# Nanobody edits at the interface with a uracil-DNA glycosylase-like protein

The target was a uracil-DNA glycosylase-like domain-containing protein from Bacteroidota.

Target sequence: MSELEKLKEKCNLISEQIKQIGIKNNSHFVIDGVIDVEKYLNAKYRILWILKEANSENDSWSYLENFKNKEWLYRCGKSILTLKRIIYTTYGILRDCQWHEIPDASNEKSFEPLQEIAIINIKKIPGGSTSNPTIIQSAYYENRELLKLQIETYNPDIIIFGNTMQFFNKSDFYGFENTEKQITEYGNHYYATNEKLYIHTWHPAVRGAGFTDEDYVTDIISIVRCWKK

Starting nanobody, numbered sequentially along the chain: DVQLVESGGGLVQPGGSLRLSCAASGRTSSLISVGWFRQAPGKEREFIGAIDLISDKIYYALSEKGRFTISRDNSKNTLYLQMNSLRPEDTAVYYCAAVDKRYRGPGELFAYWGQGTLVTVSS

Structure prediction before any mutation:
């Protein structure tokens, strides 16, 4: 069985586990994971974004469907700050671009790389507009075996933690015990081996002085460039 | 500043019980969560559970849900960890830790830590 077929099968099983979490909690669920398996395996880097929870009160939905949906991306790509900064950061990394080379988030070219990544939430059921860190910490421990399975299965080269690394036991990350914390002048934390890069940054929707889109995106891209040399 | 002081540790036989206390002092109004961790020698620190100070909702790591109970006193300045049916593998230094309401950046979620209290479970 090919690597592609094995990963597709595992991703389907993981999606089923997420649905069962929603059922168990009498709640909606948000399917996360690898957006397009073939494109992920062929990407320049296998990038995994780890976020806290989806802000949704509606029916269940799927990142796998929405990140492939051009109409949704046209409507939401520029207007949802979290999505916009994921688009820009992902584009800059996967296309080896500086900030000024990245197309506007409403442009189809800017969000095409979203199909090359994985994205997951710690909490698999949707929440409100503000994440309580105690709830996210509890969700991590409830979902730890599933989260470990996702990380192992997706086998990313780069994990970008959108203010989420603090919830994880560091033994969840391959080779982490052999890393040292690095802190950029901007304030991002990162940890690297020759094979893996772990970036702990602010949540993509962070606001305030020093958090323009350019500020947020540029430093993360620079970390990846220094890592790859 | 916030200060956390654990107490109640000691030597106990397998099957026994202990109640640990965490006293919080200083600028405690900035806290949104307080919880318990433990660390056995040579092992990574392990989350036990925490309380949300606003809602009083308690959250546990899955493995410890049945034997350990978190509670707090009427003053809300002392957190307790009741440990029952203790086993030798529960031997560890137990820590109280707290989350500040201002946390948002890439750093440690729990900003304040106690010095720890040793629990030894030995026959």
């Amino acid at each position: 069985m090919s690597e592609l077929e094995k990963l597709k099968e595992k991703c389907n099983l993981i999606s089923e586990q997420i649905k069962q979490i929603g059922i168990k909690n009498n709640s909606h669920f948000v399917i996360d994971g690898v957006i397009d398996v073939e494109k992920y395996l062929n990407a320049k880097y296998r990038i995994l974004w780890i976020l806290k929870e989806a802000n949704s009160e509606n029916d269940s939905w799927s990142y796998l469907e929405n990140f492939k949906n051009k109409e949704w991306l046209y409507r939401c790509g520029k207007s949802i700050l979290t999505l916009k900064r994921i688009i820009y950061t992902t584009y800059g990394i996967l296309r080896d671009c500086q900030w000024h080379e990245i197309p506007d988030a409403s442009n189809e070219k800017s969000f095409e790389p979203l199909q090359e990544i994985a994205i997951i939430n710690i909490k698999k059921i949707p929440g409100g507009s503000t994440s309580n860190p105690t709830i996210i910490q509890s969700a991590y421990y409830e979902n730890r075996e599933l989260l470990k399975l996702q990380i192992e299965t997706y086998n990313p080269d780069i994990i970008i933690f959108g203010n989420t690394m603090q919830f994880f036991n560091k033994s969840d990350f391959y080779g982490f015990e052999n890393t040292e914390k690095q802190i950029t002048e901007y304030g991002n934390h990162y940890y690297a081996t020759n094979e893996k890069l772990y970036i702990h940054t602010w949540h993509p929707a962070v606001r305030g002085a020093g958090f323009t889109d350019e500020d947020y995106v540029t430093d993360i891209i620079s970390i990846v460039r220094c890592w790859k040399k | 500043d916030v200060q956390l002081v654990e107490s109640g540790g000691g030597l106990v036989q397998p099957g026994g019980s202990l109640r640990l206390s965490c006293a919080a002092s200083g600028r405690t109004s900035s806290l949104i969560s307080v919880g318990w961790f433990r660390q056995a020698p040579g092992k990574e620190r392990e989350f036990i559970g925490a309380i949300d100070l606003i809602s009083d909702k308690i959250y546990y790591a899955l493995s410890e849900k049945g034997r350990f109970t978190i509670s707090r006193d009427n003053s809300k300045n002392t957190l307790y960890l009741q440990m029952n049916s203790l086993r030798p593998e529960d031997t560890a230094v137990y820590y109280c830790a707290a989350v500040d309401k201002r946390y948002r950046g890439p750093g440690e979620l729990f900003a304040y830590w106690g010095q720890g209290t040793l629990v030894t479970v030995s026959s």

None of these binders was made or assayed, and all structures and effects on binding are predictions.

## CDR3 and CDR2

In round 1, P106V in the binder's CDR3 pushed predicted binding sharply downward. The proline had rested against target H189, H200, T201 and W202, with a backbone hydrogen bond to H189. With valine, no reliable complex could be modelled. The ring probably both fitted this largely aromatic patch and held the loop in shape, so P106 stayed.

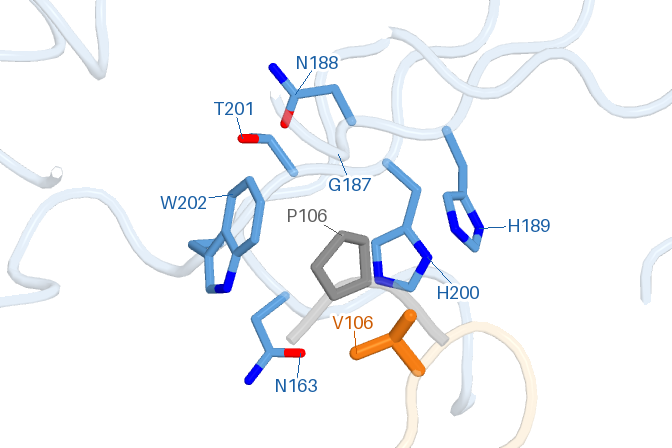
P106V overlaid on the earlier pose near target H189, H200, T201 and W202, with the old side chain gray, the new one orange and target residues blue. Only one of the repeated predictions is pictured each time, with dashes for its possible hydrogen bonds; the text goes by what most predictions agree on, which may be fewer bonds.

Introduced into the working design in round 2, I58P in CDR2 produced a gain in predicted binding. Neither residue at this position kept a steady contact with the target. Elsewhere, however, binder Y59 gained a hydrogen bond and packing with target Q137, and binder F110 also settled against Q137. Proline restricts the backbone and may have helped position the neighbouring Y59. I58P was carried forward.

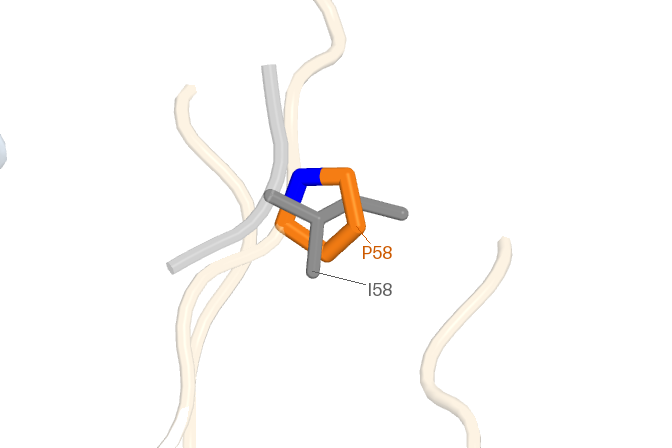
I58P, with no target residue near enough to be drawn.

Round 3 tested A111V in CDR3, and modelled affinity worsened greatly. The alanine had no persistent target contact, and the variant could not be placed on the target with confidence. The contacts did not explain the loss, although a branched side chain might have disturbed the loop. The edit was dropped.

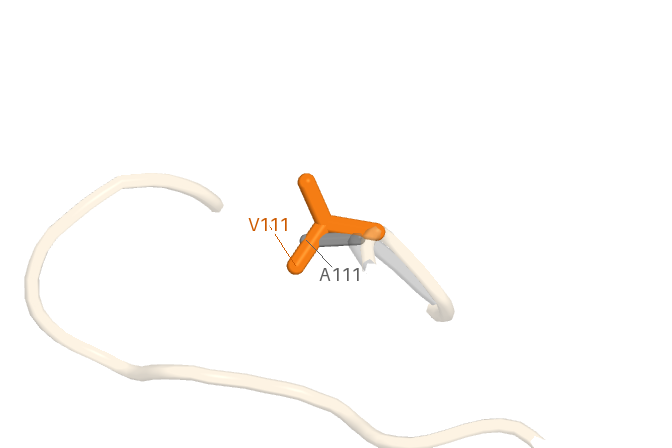
A111V overlaid on the earlier pose, with no target residue within drawing range.

Predicted affinity for the round 4 variant, carrying P106G and L109D in CDR3, fell steeply. Binder P106 had covered the patch around target H200 and W202, while L109 had lain against target Q166 and F167. No dependable binding mode remained. Glycine would loosen the loop, and aspartate would put a charge beside a nonpolar ring, but their effects could not be separated. Neither was kept.

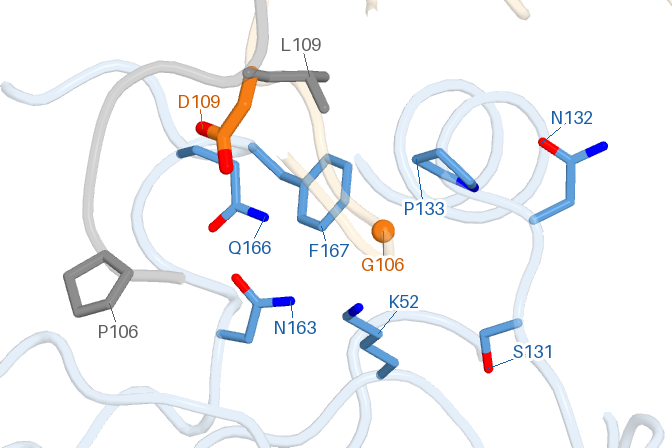
P106G and L109D overlaid on the earlier pose near target P133, N163, Q166 and F167.

## The helix beginning at target P133

In round 5, I32A in CDR1 pushed predicted binding downward. The isoleucine had packed against target P133, whereas alanine made no lasting contact. A methyl group was probably too short to reach the nonpolar proline ring. The working design retained I32.

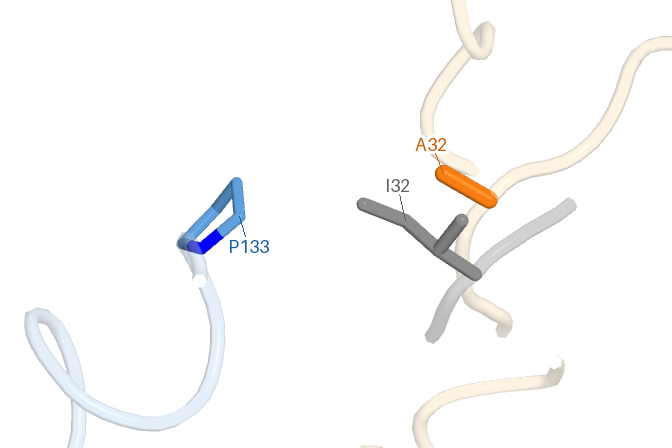
I32A beside target P133.

Made together in round 6, D52G in CDR2 and F110Y in CDR3 produced a large loss in computed binding. Binder D52 had hydrogen-bonded to target N132 and leaned on T134, and binder F110 had packed against target Q137. The variant's position on the target was uncertain. Removal of the aspartate's hydrogen bond was a plausible cause, but this round isolated neither edit. The pair was set aside.

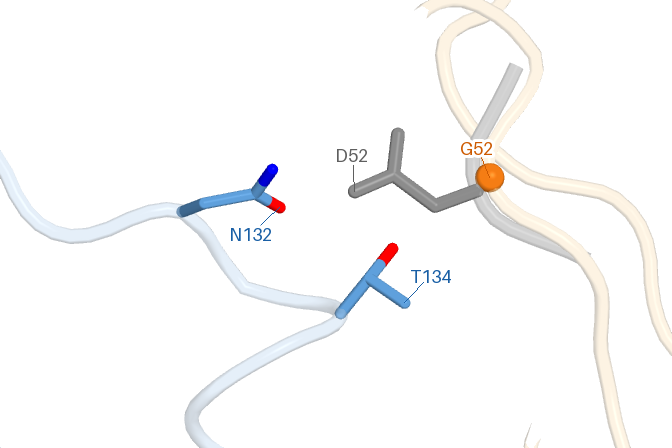
D52G overlaid on the earlier pose beside target N132 and T134.

## CDR3 near target Q166

Round 7 combined Y103R and L109P in CDR3, and expected affinity worsened markedly. Binder Y103 had formed hydrogen bonds with target N163 and Q166 and packed against the latter, while binder L109 had covered target Q166 and F167. No credible complex emerged. Proline could have removed packing and bent the backbone, though the paired result left each edit's share open. Both were discarded.

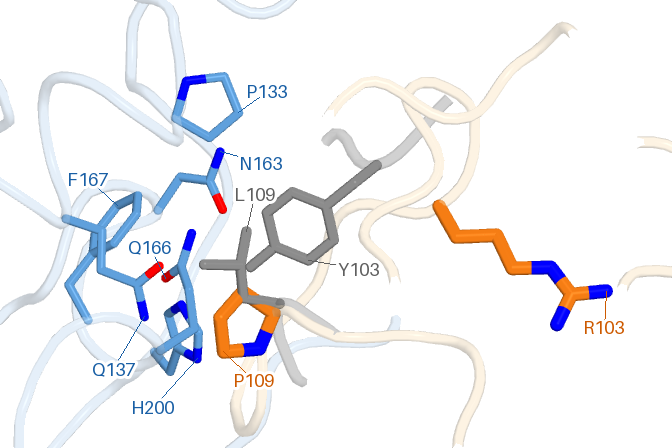
Y103R and L109P overlaid on the earlier pose near target N163, Q166 and F167.

Predicted affinity for the G107D variant went down in round 8. This CDR3 glycine had only grazed target Q166, H189 and H200, and the aspartate brushed Q166 and H200. Binder E44, in the framework, gained a hydrogen bond to target S171, and binder L109 gained packing against target P133. However, binder D52 lost its packing with target T134, and binder Y59 lost its hydrogen bond to target Q137. The added side chain may have shifted the whole nanobody at the expense of CDR2. G107 was retained.

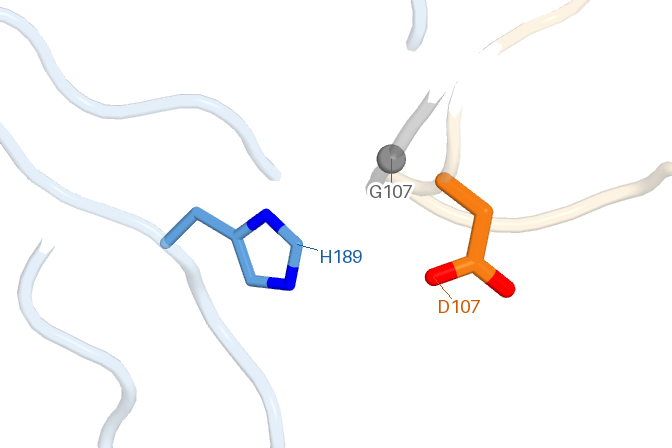
G107D beside target H189.

## Positions facing target T134 and F167

In round 9, S33F in CDR1 drove modelled binding far downward. In the working design, the serine made only glancing contact with target T134, and phenylalanine left the complex poorly defined. There was probably too little room for a ring against the start of the target helix. The edit was rejected.

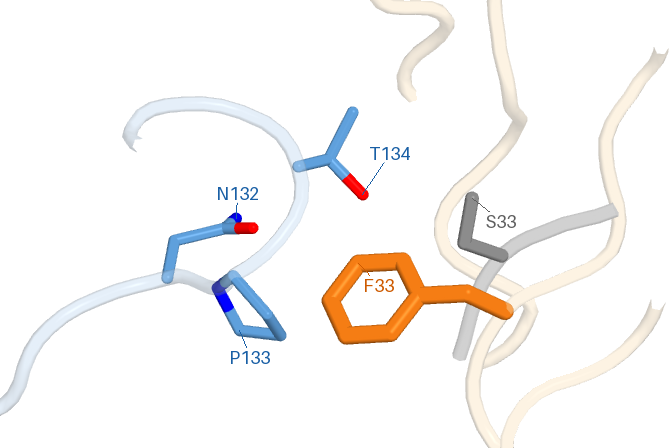
S33F near target N132, P133 and T134.

Introduced alone in round 10, L109P produced a large loss in predicted binding. The CDR3 leucine had packed against target Q166 and F167, and the proline variant had no trustworthy bound arrangement. L109P was therefore sufficient for a loss like that in round 7, presumably because proline lacks leucine's reach and constrains the backbone differently. L109 stayed.

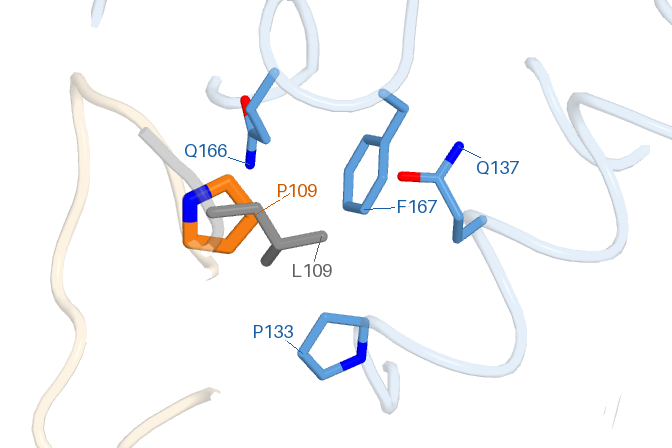
L109P near target P133, Q137, Q166 and F167.

Round 11 paired D52L with Y59F in CDR2, and computed affinity worsened severely. Binder D52 had bonded to target N132 and packed against T134. Binder Y59 had lain along target T134, Q137 and S138, with a hydrogen bond to Q137. The variant could not be reliably positioned. Both edits removed hydrogen-bonding groups from a polar surface, so either or both could have been responsible. Neither was adopted.

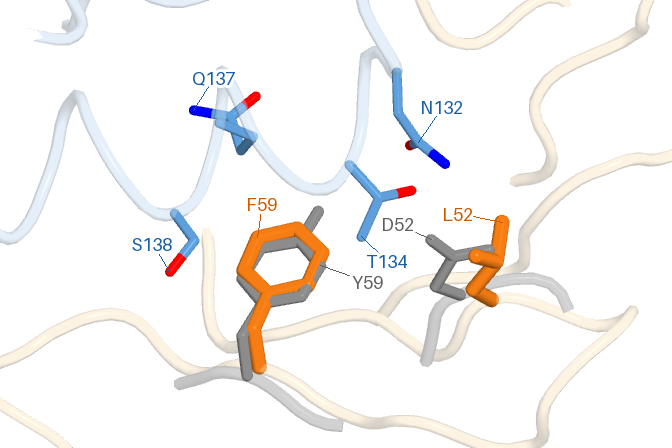
D52L and Y59F near target N132, T134, Q137 and S138.

Predicted affinity for the S33R variant dropped sharply in round 12. The serine's light contact with target T134 gave way to an unresolved binding mode. Arginine and phenylalanine differ in chemistry but are both large, which suggested that size was the limit at this CDR1 position. The working design was unchanged.

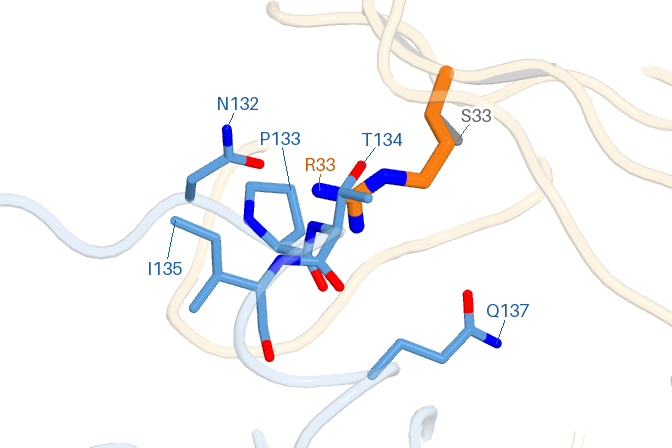
S33R overlaid on the earlier pose near target N132, P133, T134, I135 and Q137.

## The amide side chains of target N163, N132 and Q137

In round 13, Y103K in CDR3 pushed predicted binding upward. Lysine preserved the hydrogen bond to target N163 but gave up the tyrosine's bond and packing with target Q166. The contacts alone did not account for the gain, although a flexible donor might reach N163 with less strain. The aromatic ring appeared dispensable, and Y103K joined I58P in the working design.

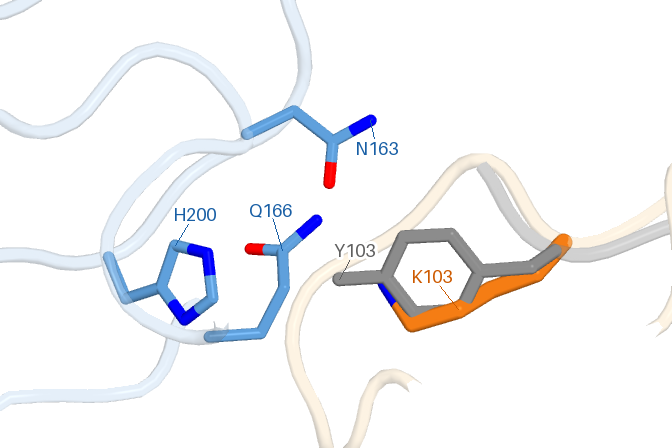
Y103K near target N163, Q166 and H200.

Added to that design in round 14, D52H produced a large loss in expected binding. The CDR2 aspartate had by then been hydrogen-bonding to both target N132 and T134, as well as packing against T134. Histidine yielded no convincing complex. It can form hydrogen bonds too, so the site seemed to depend on aspartate's compact shape or charge beyond polarity alone. D52 was kept.

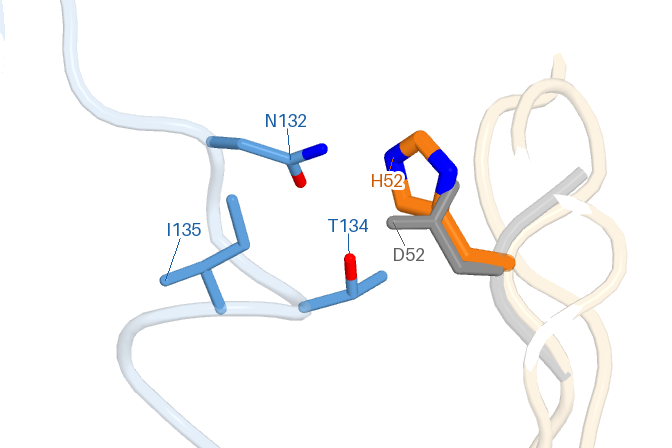
D52H overlaid on the earlier pose near target N132, T134 and I135.

Round 15 combined S33A in CDR1 with F110Y in CDR3, and predicted affinity improved. Alanine, like serine, only skimmed target T134. Binder F110 had been making marginal contact with target Q137, whereas tyrosine packed against it and formed a hydrogen bond. That bond offered a possible explanation, but neither edit was tested alone. The result also pointed to D52G as the likelier source of the loss in round 6. Both S33A and F110Y were carried forward.

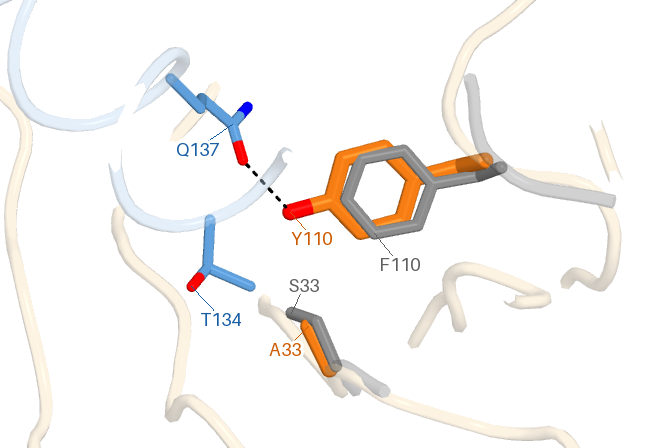
S33A and F110Y near target T134 and Q137.

## The whole interface

The best design carried S33A, I58P, Y103K and F110Y. Its predicted binding was far better than that of the starting nanobody, and its interface was modelled with confidence.

Final sequence: DVQLVESGGGLVQPGGSLRLSCAASGRTSSLIAVGWFRQAPGKEREFIGAIDLISDKPYYALSEKGRFTISRDNSKNTLYLQMNSLRPEDTAVYYCAAVDKRKRGPGELYAYWGQGTLVTVSS

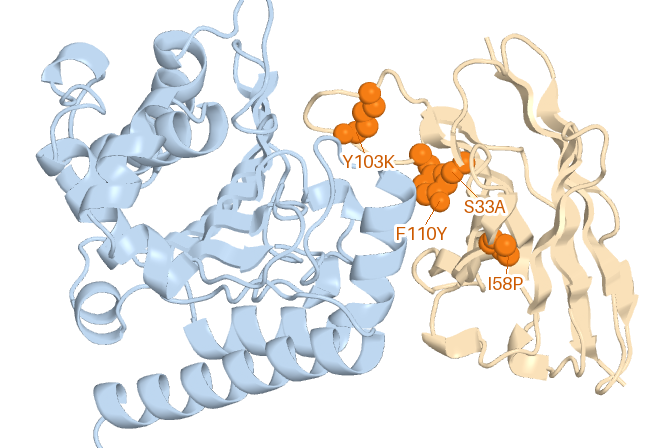
The whole final complex, with the target pale blue, the binder pale orange and the side chains changed by S33A, I58P, Y103K and F110Y as orange spheres.

Along target N132 to S138, the predictions favored hydrogen-bonding partners on the binder: aspartate at 52 for target N132 and T134, and tyrosines at 59 and 110 for target Q137. Proline at binder position 58 appeared to help indirectly. Nonpolar packing flanked these bonds, with binder I32 reaching target P133 and the unvaried framework residues F47 and A61 meeting target Y141.

In CDR3, the predictions favored proline at 106 against target H189 and H200 to W202, leucine at 109 against target Q137, Q166 and F167, and lysine over tyrosine at 103 as a partner for target N163. Binder R104, which was never edited, bonded through its backbone to target N163 and also to the backbone of target R207.

On the binder, the predictions disfavored bulky residues at 33, alanine at 32, valine at 106, proline at 109 and every variant that replaced D52. They also favored keeping G107 and A111 small, even though these residues made little or no contact with the target.